A binder at this site has to satisfy a chemically mixed surface, where acidic helices sit beside hydrophobic side chains and loops that expose both positive charges and bare backbone. The target is the CBS domain containing membrane protein from Bacteroidota, possibly just one domain of it, and the binder is a nanobody.

The target sequence: MEKRRYIPAKEIMDTNVVMVDGMATAAEAVRLLKERKVDALIVEKRHEFDAYGIVVMQDLLEAVIIAGRNPAEVNLFEIMSKPLITVSSTLDIKYVAKLMVDVGIKQVPVEEGGKYLGIISIRSLVLNSDRFTT

The starting nanobody: QVQLQESGGGLVQAGGSLRLSCAASGSISRIDRMGWYRQAPGKEREFVATILADGSTFYADSVKGRFTISRDNAKNTVYLQMNSLKPEDTAVYYCAVRALLPGGGGGSRSYWGQGTQVTVSS

Predicted starting complex, target first:
């Protein structure tokens, strides 16, 4: 009864993955976050051998509100994190949670076969925590 | 805490070159990106260049082809090589670093240097 249930990342991820061009503005990013009801945007590669990036709510908070910059003049490439840190779709959510804490990230995309299937957040992990124990 | 030490500013003739340096010190677990911003008198601070953790670089259109950003990860130092300088490049240049500190619960944060003056004479 004390053994924890194995729960792969793909069972709890949010499949609403939103991609955006790095040349997009912070204004466009805010609109996308609102319209698509997501808290993070995956930033597209510039070319085949590039890495993806990510923009989260804190990046926009710092650039627009704290720094007071015009959101139409801020490009996502200047505020994003890159490379994108991901987890395998089959990784147990215990180790997903440990990775997120160790790396200091609050959202992590779920990857399988080179494709992003979804995103896991600290919120979703905590709010589903009753499903992880017996 | 994180301390940023900028150096390399000064006075230079148009067409000349300067190399700025910014060393980050203190208790740092990880640096996520380093970059440069500038502010001319009476103007808003503007983006110049950034280098991300994977080595990707991005530049403002006004400096593309003339400026090169680079970093030395062993020294936690970012550089800005500025070539073909123009009087319009005259500004205070600020180093910006996004870093995760030990204990990491609040995530990465941005830190700013005090600025170094670059003056380009005609």
């Amino acid at each position: 009864m004390e053994k924890r249930r194995y729960i792969p990342a793909k069972e709890i991820m949010d499949t609403n993955v939103v991609m955006v061009d790095g040349m997009a503005t912070a204004a466009e990013a805010v609109r996308l976050l609102k319209e698509r009801k997501v808290d993070a945007l995956i930033v597209e590669k510039r070319h085949e051998f590039d890495a993806y990036g990510i923009v989260v709510m804190q990046d926009l908070l710092e650039a627009v509100i704290i720094a007071g910059r015009n959101p139409a003049e801020v490009n996502l490439f200047e505020i994003m994190s890159k490379p994108l840190i991901t987890v395998s779709s089959t990784l147990d959510i215990k180790y997903v949670a440990k990775l997120m804490v160790d790396v200091g990230i609050k959202q992590v995309p779920v990857e399988e076969g080179g494709k992003y299937l979804g995103i896991i957040s600290i919120r979703s992990l905590v709010l589903n925590s009753d499903r992880f124990t017996t | 805490q994180v301390q940023l030490q900028e150096s390399g500013g000064g006075l230079v003739q148009a067409g000349g070159s300067l190399r700025l340096s910014c060393a980050a010190s203190g208790s740092i677990s990880r640096i996520d990106r380093m970059g440069w911003y500038r502010q001319a008198p009476g103007k808003e601070r503007e983006f110049v260049a950034t280098i991300l953790a994977d080595g990707s670089t991005f530049y403002a259109d006004s400096v593309k082809g003339r400026f090169t950003i680079s970093r030395d990860n062993a020294k936690n130092t970012v550089y800005l090589q500025m070539n073909s300088l123009k009087p319009e490049d005259t500004a205070v240049y600020y180093c910006a670093v996004r870093a995760l500190l030990p204990g990491g619960g609040g995530g990465s944060r941005s830190y700013w240097g005090q600025g170094t003056q670059v003056t380009v004479s005609s």

Positions are numbered sequentially along each chain, without an antibody numbering scheme. Every structure and effect described here is computed, and none has been confirmed by experiment.

At the start, the binder's CDR2 lies against target F77, M80 and K82. In CDR1, R33 hydrogen-bonds to the target backbone from E78 to M80, while R98 in CDR3 pairs with the target's D59 and E62. Each candidate is compared with the working design, the best one up to that point.

Consider F58→I in CDR2, which is predicted to worsen binding sharply. F58 rests on target R46, F77 and M80, and with isoleucine there the model cannot place the binder reliably. A short, branched side chain probably cannot cover what the flat ring does.

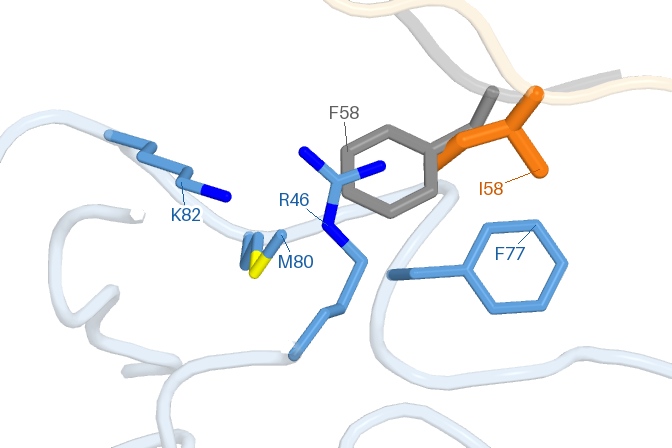
F58→I beside target R46, F77, M80 and K82, with the old side chain gray, the new one orange and the target's residues blue. Only one of the repeated predictions is pictured each time, with dashes for its possible hydrogen bonds; a bond that most other predictions lack is treated as absent in the text.

Predicted binding, given R33→W, T50→S, L52→R and G106→A together, drops steeply. No convincing complex forms. The set removes R33's backbone-binding group and puts a positive charge where L52 meets target M80 and K82. Either could hurt, but the replacements cannot be judged separately.

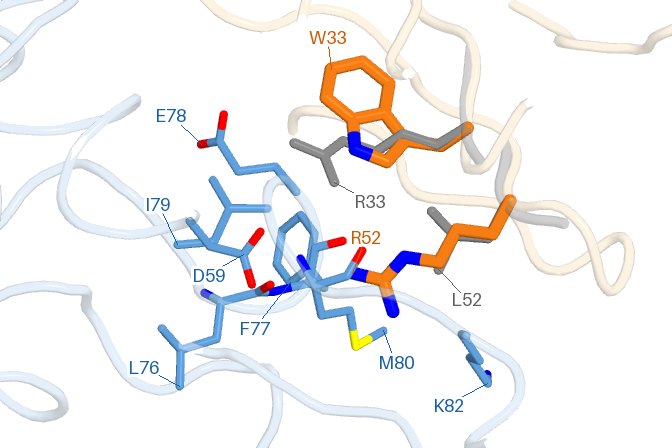
R33→W and L52→R laid onto the earlier pose, near target D59, F77, E78, I79, M80 and K82.

With S56→K in CDR2, the binder is expected to hold the target far less firmly. Serine hydrogen-bonds to target K82 and packs against it, whereas the lysine version finds no dependable pose. A long cation may be both crowded and repelled here.

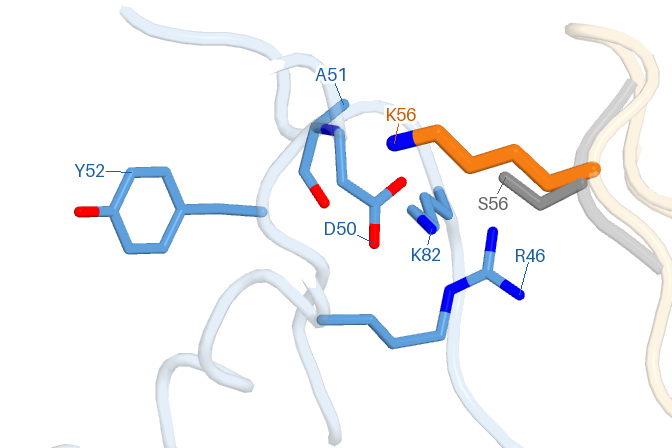
S56→K laid onto the earlier pose, near target R46, D50 and K82.

Consider T50→I in CDR2, which tends to improve modelled binding. Threonine only grazes target F77 and E78, while isoleucine packs against E78. Even a glutamate has a nonpolar stem, and the larger side chain seems to fill the space beside it. This becomes the working design.

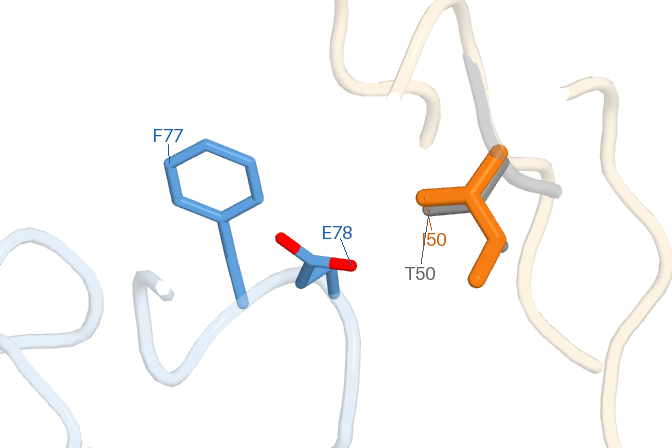
T50→I next to target F77 and E78.

Computed binding, given I50→L, A53→K, G104→A and S110→N in the binder, drops. L50 reaches target F77 as well as E78, and N110 hydrogen-bonds to E62, while A104 makes no lasting contact. K53 packs on target P83, but binder positions 53 and 54 both lose their backbone hydrogen bonds to K82. That loss may outweigh the gains, though no single replacement can be blamed.

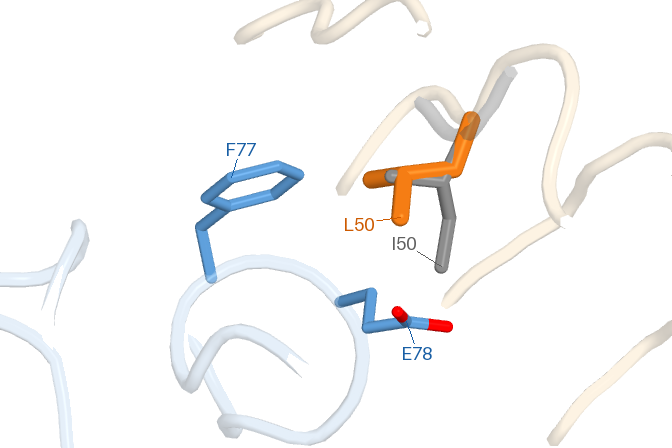
I50→L next to target F77 and E78.

With L52→I in CDR2, the predicted hold on the target is much weaker. Isoleucine still touches target M80 and K82, but binder A53 and D54 lose their backbone bonds to K82, and S56 stops packing on it. Branching next to the backbone may push the loop out of alignment.

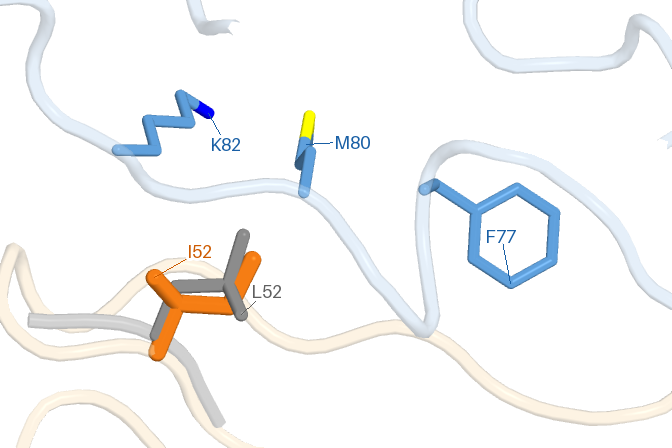
L52→I beside target F77, M80 and K82.

Consider F58→E, which greatly weakens binding in the prediction. The ring's packing on target R46, F77 and M80 gives way to an uncertain pose. Glutamate could in principle pair with R46, but like isoleucine it offers no aromatic face.

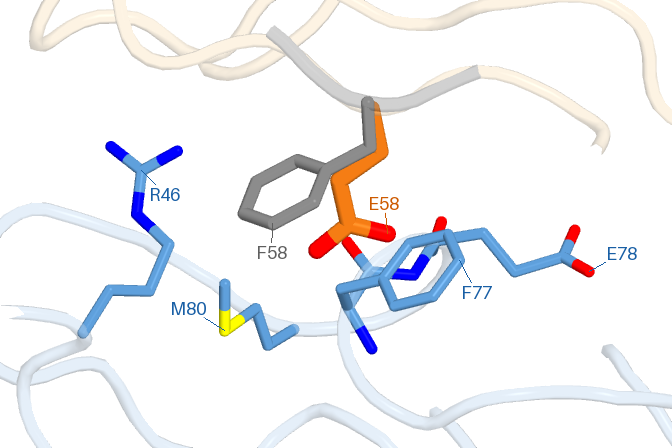
F58→E laid onto the earlier pose, near target R46, F77, E78 and M80.

Predicted binding, given L52→W, rises. Tryptophan keeps leucine's contacts with target M80 and K82, extends to R46 and F77, and hydrogen-bonds to the F77 backbone. Binder D32 now engages target S81 and the T57 backbone bonds to R46, although a few contacts go, including D54's backbone bond to K82. The indole seems well suited to a broad patch with a free carbonyl at its edge, and W52 joins the working design.

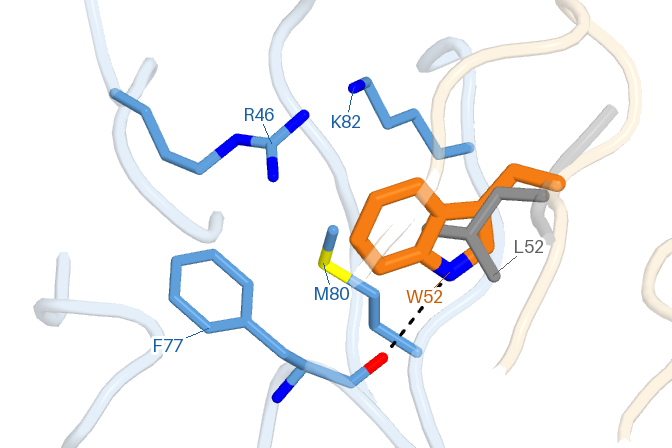
L52→W among target R46, F77, M80 and K82.

With S56→W, the modelled binder holds the target far less firmly. The hydroxyl that bonds to target K82 is gone, and no reliable binding arrangement emerges. Together with the lysine result, this suggests that position 56 has little room.

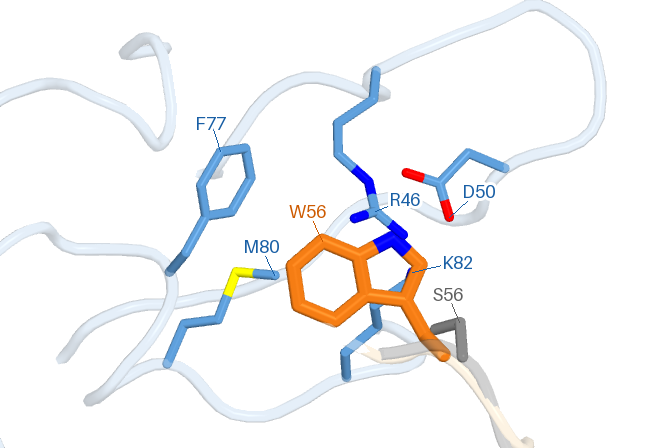
S56→W laid onto the earlier pose, near target R46, D50, F77, M80 and K82.

Consider D32→Y, W52→S, R98→L and L100→D, which together are predicted to worsen binding severely. The model no longer settles on a complex. The set changes the binder's partners for target S81 and G104, removes the indole, and strips the charge facing D59 and E62, so the harm could have several sources.

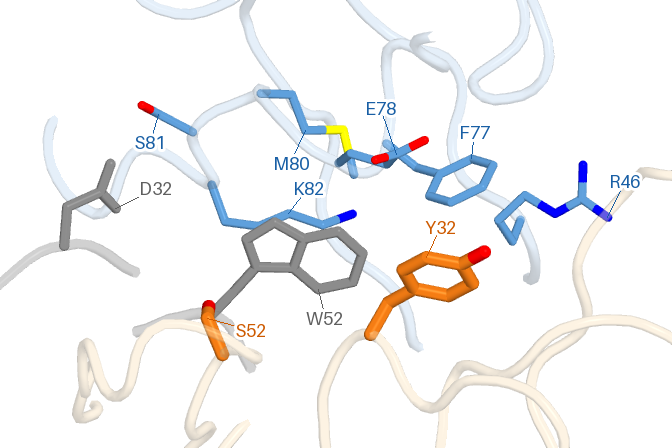
W52→S and D32→Y near target R46, F77, M80, S81 and K82.

Expected binding, given R98→K, L101→G, P102→L and S108→W in CDR3, rises. K98 keeps the salt bridge to target D59 and trades E62 for a hydrogen bond to S81. W108 retains the backbone bond to target Q58, packs on G104 and hydrogen-bonds to the backbone of V103 and G104, while binder R30 and L100 give up contacts there. Positions 101 and 102 make no stable contact before or after. W108 is a plausible contributor, but the gain belongs to the group, and all four enter the working design.

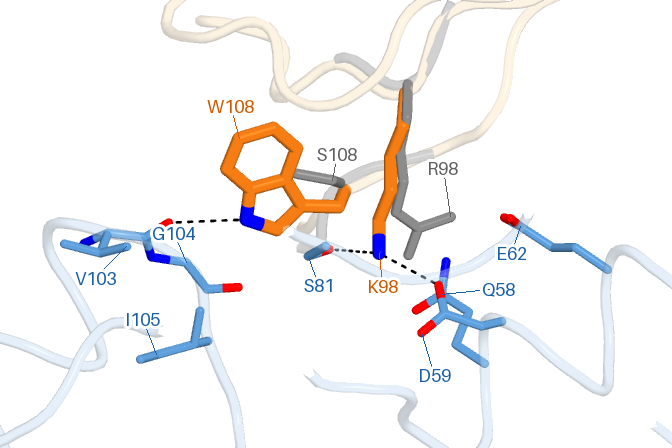
S108→W and R98→K with target Q58, D59, E62, S81, V103 and G104.

With R33→K in CDR1, the binder is predicted to hold less firmly. In the working design, R33 forms a salt bridge with target D59, bonds to the I79 and M80 backbone, and packs on I79. Lysine still reaches the backbone but loses the bridge and the packing. Arginine's wide guanidinium group can apparently serve more partners at once than an amine can.

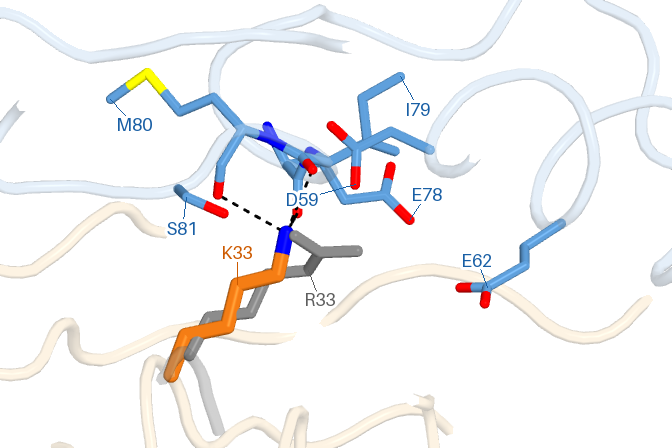
R33→K near target D59, E78, I79 and M80.

Consider R33→V, which worsens computed binding by a wide margin. Valine merely brushes target E78 and M80, and binder D54 loses the salt bridge it now has with K82. With neither reach nor hydrogen-bond donors, valine presumably gives up even the part of arginine's job that lysine can do.

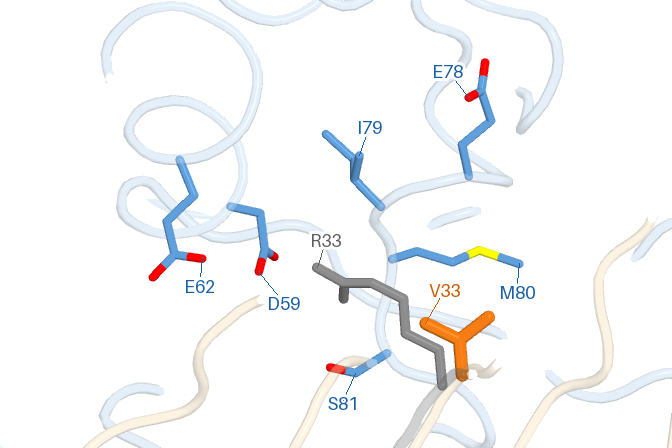
R33→V near target D59, E78, I79 and M80.

Modelled binding, given R30→L, W52→D, S56→D and S110→R, falls heavily. The pose shifts and L30 sits clear of the target. New salt bridges join D52 to target K82 and R110 to E78, but most of the tryptophan's packing is gone, and both new aspartates lie near target D50. Lost packing and charge repulsion are likely costs, though their shares are unknown.

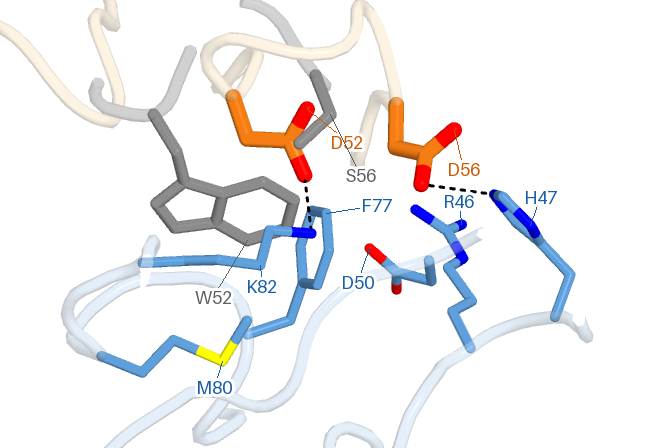
W52→D and S56→D near target R46, H47, D50, F77 and K82.

With F58→L, the expected hold on the target is far weaker. F58 now spans target M23 and F77, and leucine keeps only F77. Binder W52 also loses R46, and R33 loses D59. Hydrophobicity alone seems insufficient, perhaps because the ring also helps seat its neighbors.

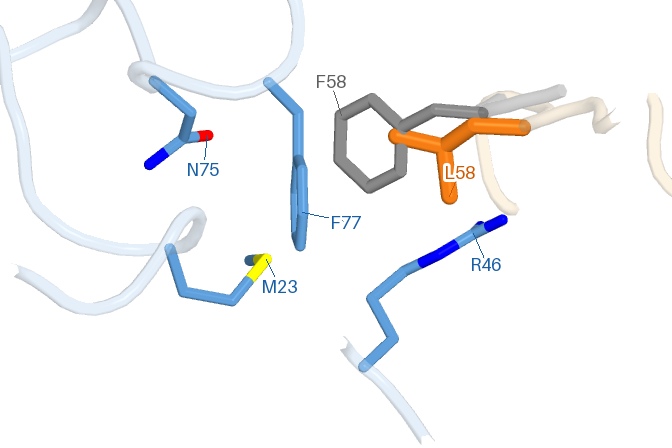
F58→L beside target M23, R46 and F77.

Consider F58→T, which brings a large predicted loss of binding. Threonine touches target F77 and hydrogen-bonds to R46, but M23 is left behind and binder W52 loses its R46 packing and F77 backbone bond. As with the other replacements here, the missing ring is the likely cause.

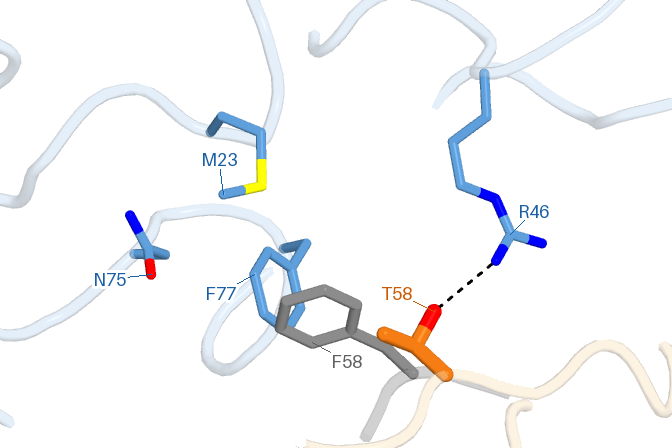
F58→T beside target M23, R46 and F77.

Computed binding, given D54→S in CDR2, drops sharply. Aspartate forms a salt bridge with target K82 and packs on K82 and P83, despite lying near the acidic D50. Serine keeps the K82 packing and gains a backbone bond, but the bridge and the P83 contact go, as do binder Y37's and F47's contacts with E78. The attraction to K82 appears to be worth the nearby like charge.

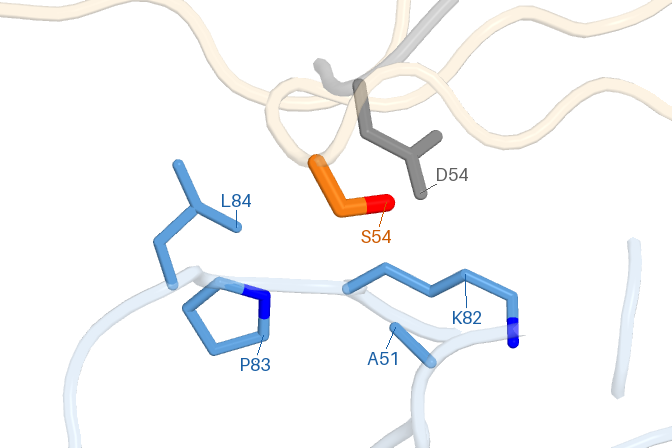
D54→S beside target K82 and P83.

The best design overall carries T50→I, L52→W, R98→K, L101→G, P102→L and S108→W. It is predicted to bind far better than the starting nanobody, with a confidently modelled interface.

Its sequence: QVQLQESGGGLVQAGGSLRLSCAASGSISRIDRMGWYRQAPGKEREFVAIIWADGSTFYADSVKGRFTISRDNAKNTVYLQMNSLKPEDTAVYYCAVKALGLGGGGGWRSYWGQGTQVTVSS

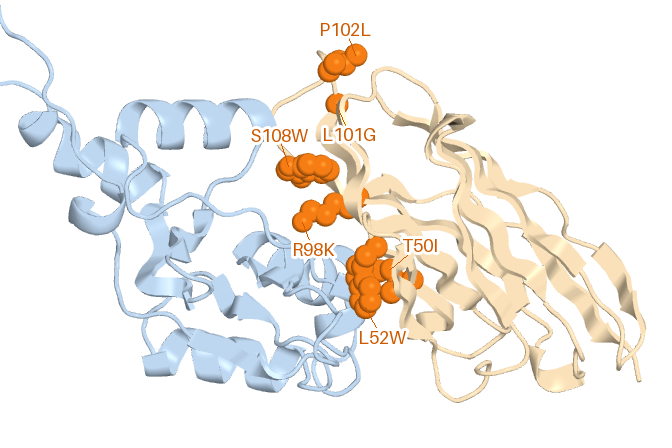
The whole final complex, with the target pale blue, the binder pale orange and the side chains that differ from the start as orange spheres.

The predictions favor a binder that covers target M23, R46, F77 and M80 with aromatic rings, using tryptophan at binder position 52 and phenylalanine at 58, with isoleucine at 50 against target E78. Around target K82, they favor aspartate at 54, a small serine at 56, and a backbone hydrogen bond from position 53. Arginine at 33 links target D59 to the I79 and M80 backbone. Lysine at 98 facing D59 and tryptophan at 108 against V103 and G104 are also favored, though only as part of a group.

The models disfavor giving up the ring at 58, isoleucine at 52, large side chains at 56, shorter ones at 33, and losing the charge at 54. Extra acids near target D50 are also suspect. Even conservative replacements can be costly in these predictions, where shape and reach seem to matter as much as charge or hydrophobicity.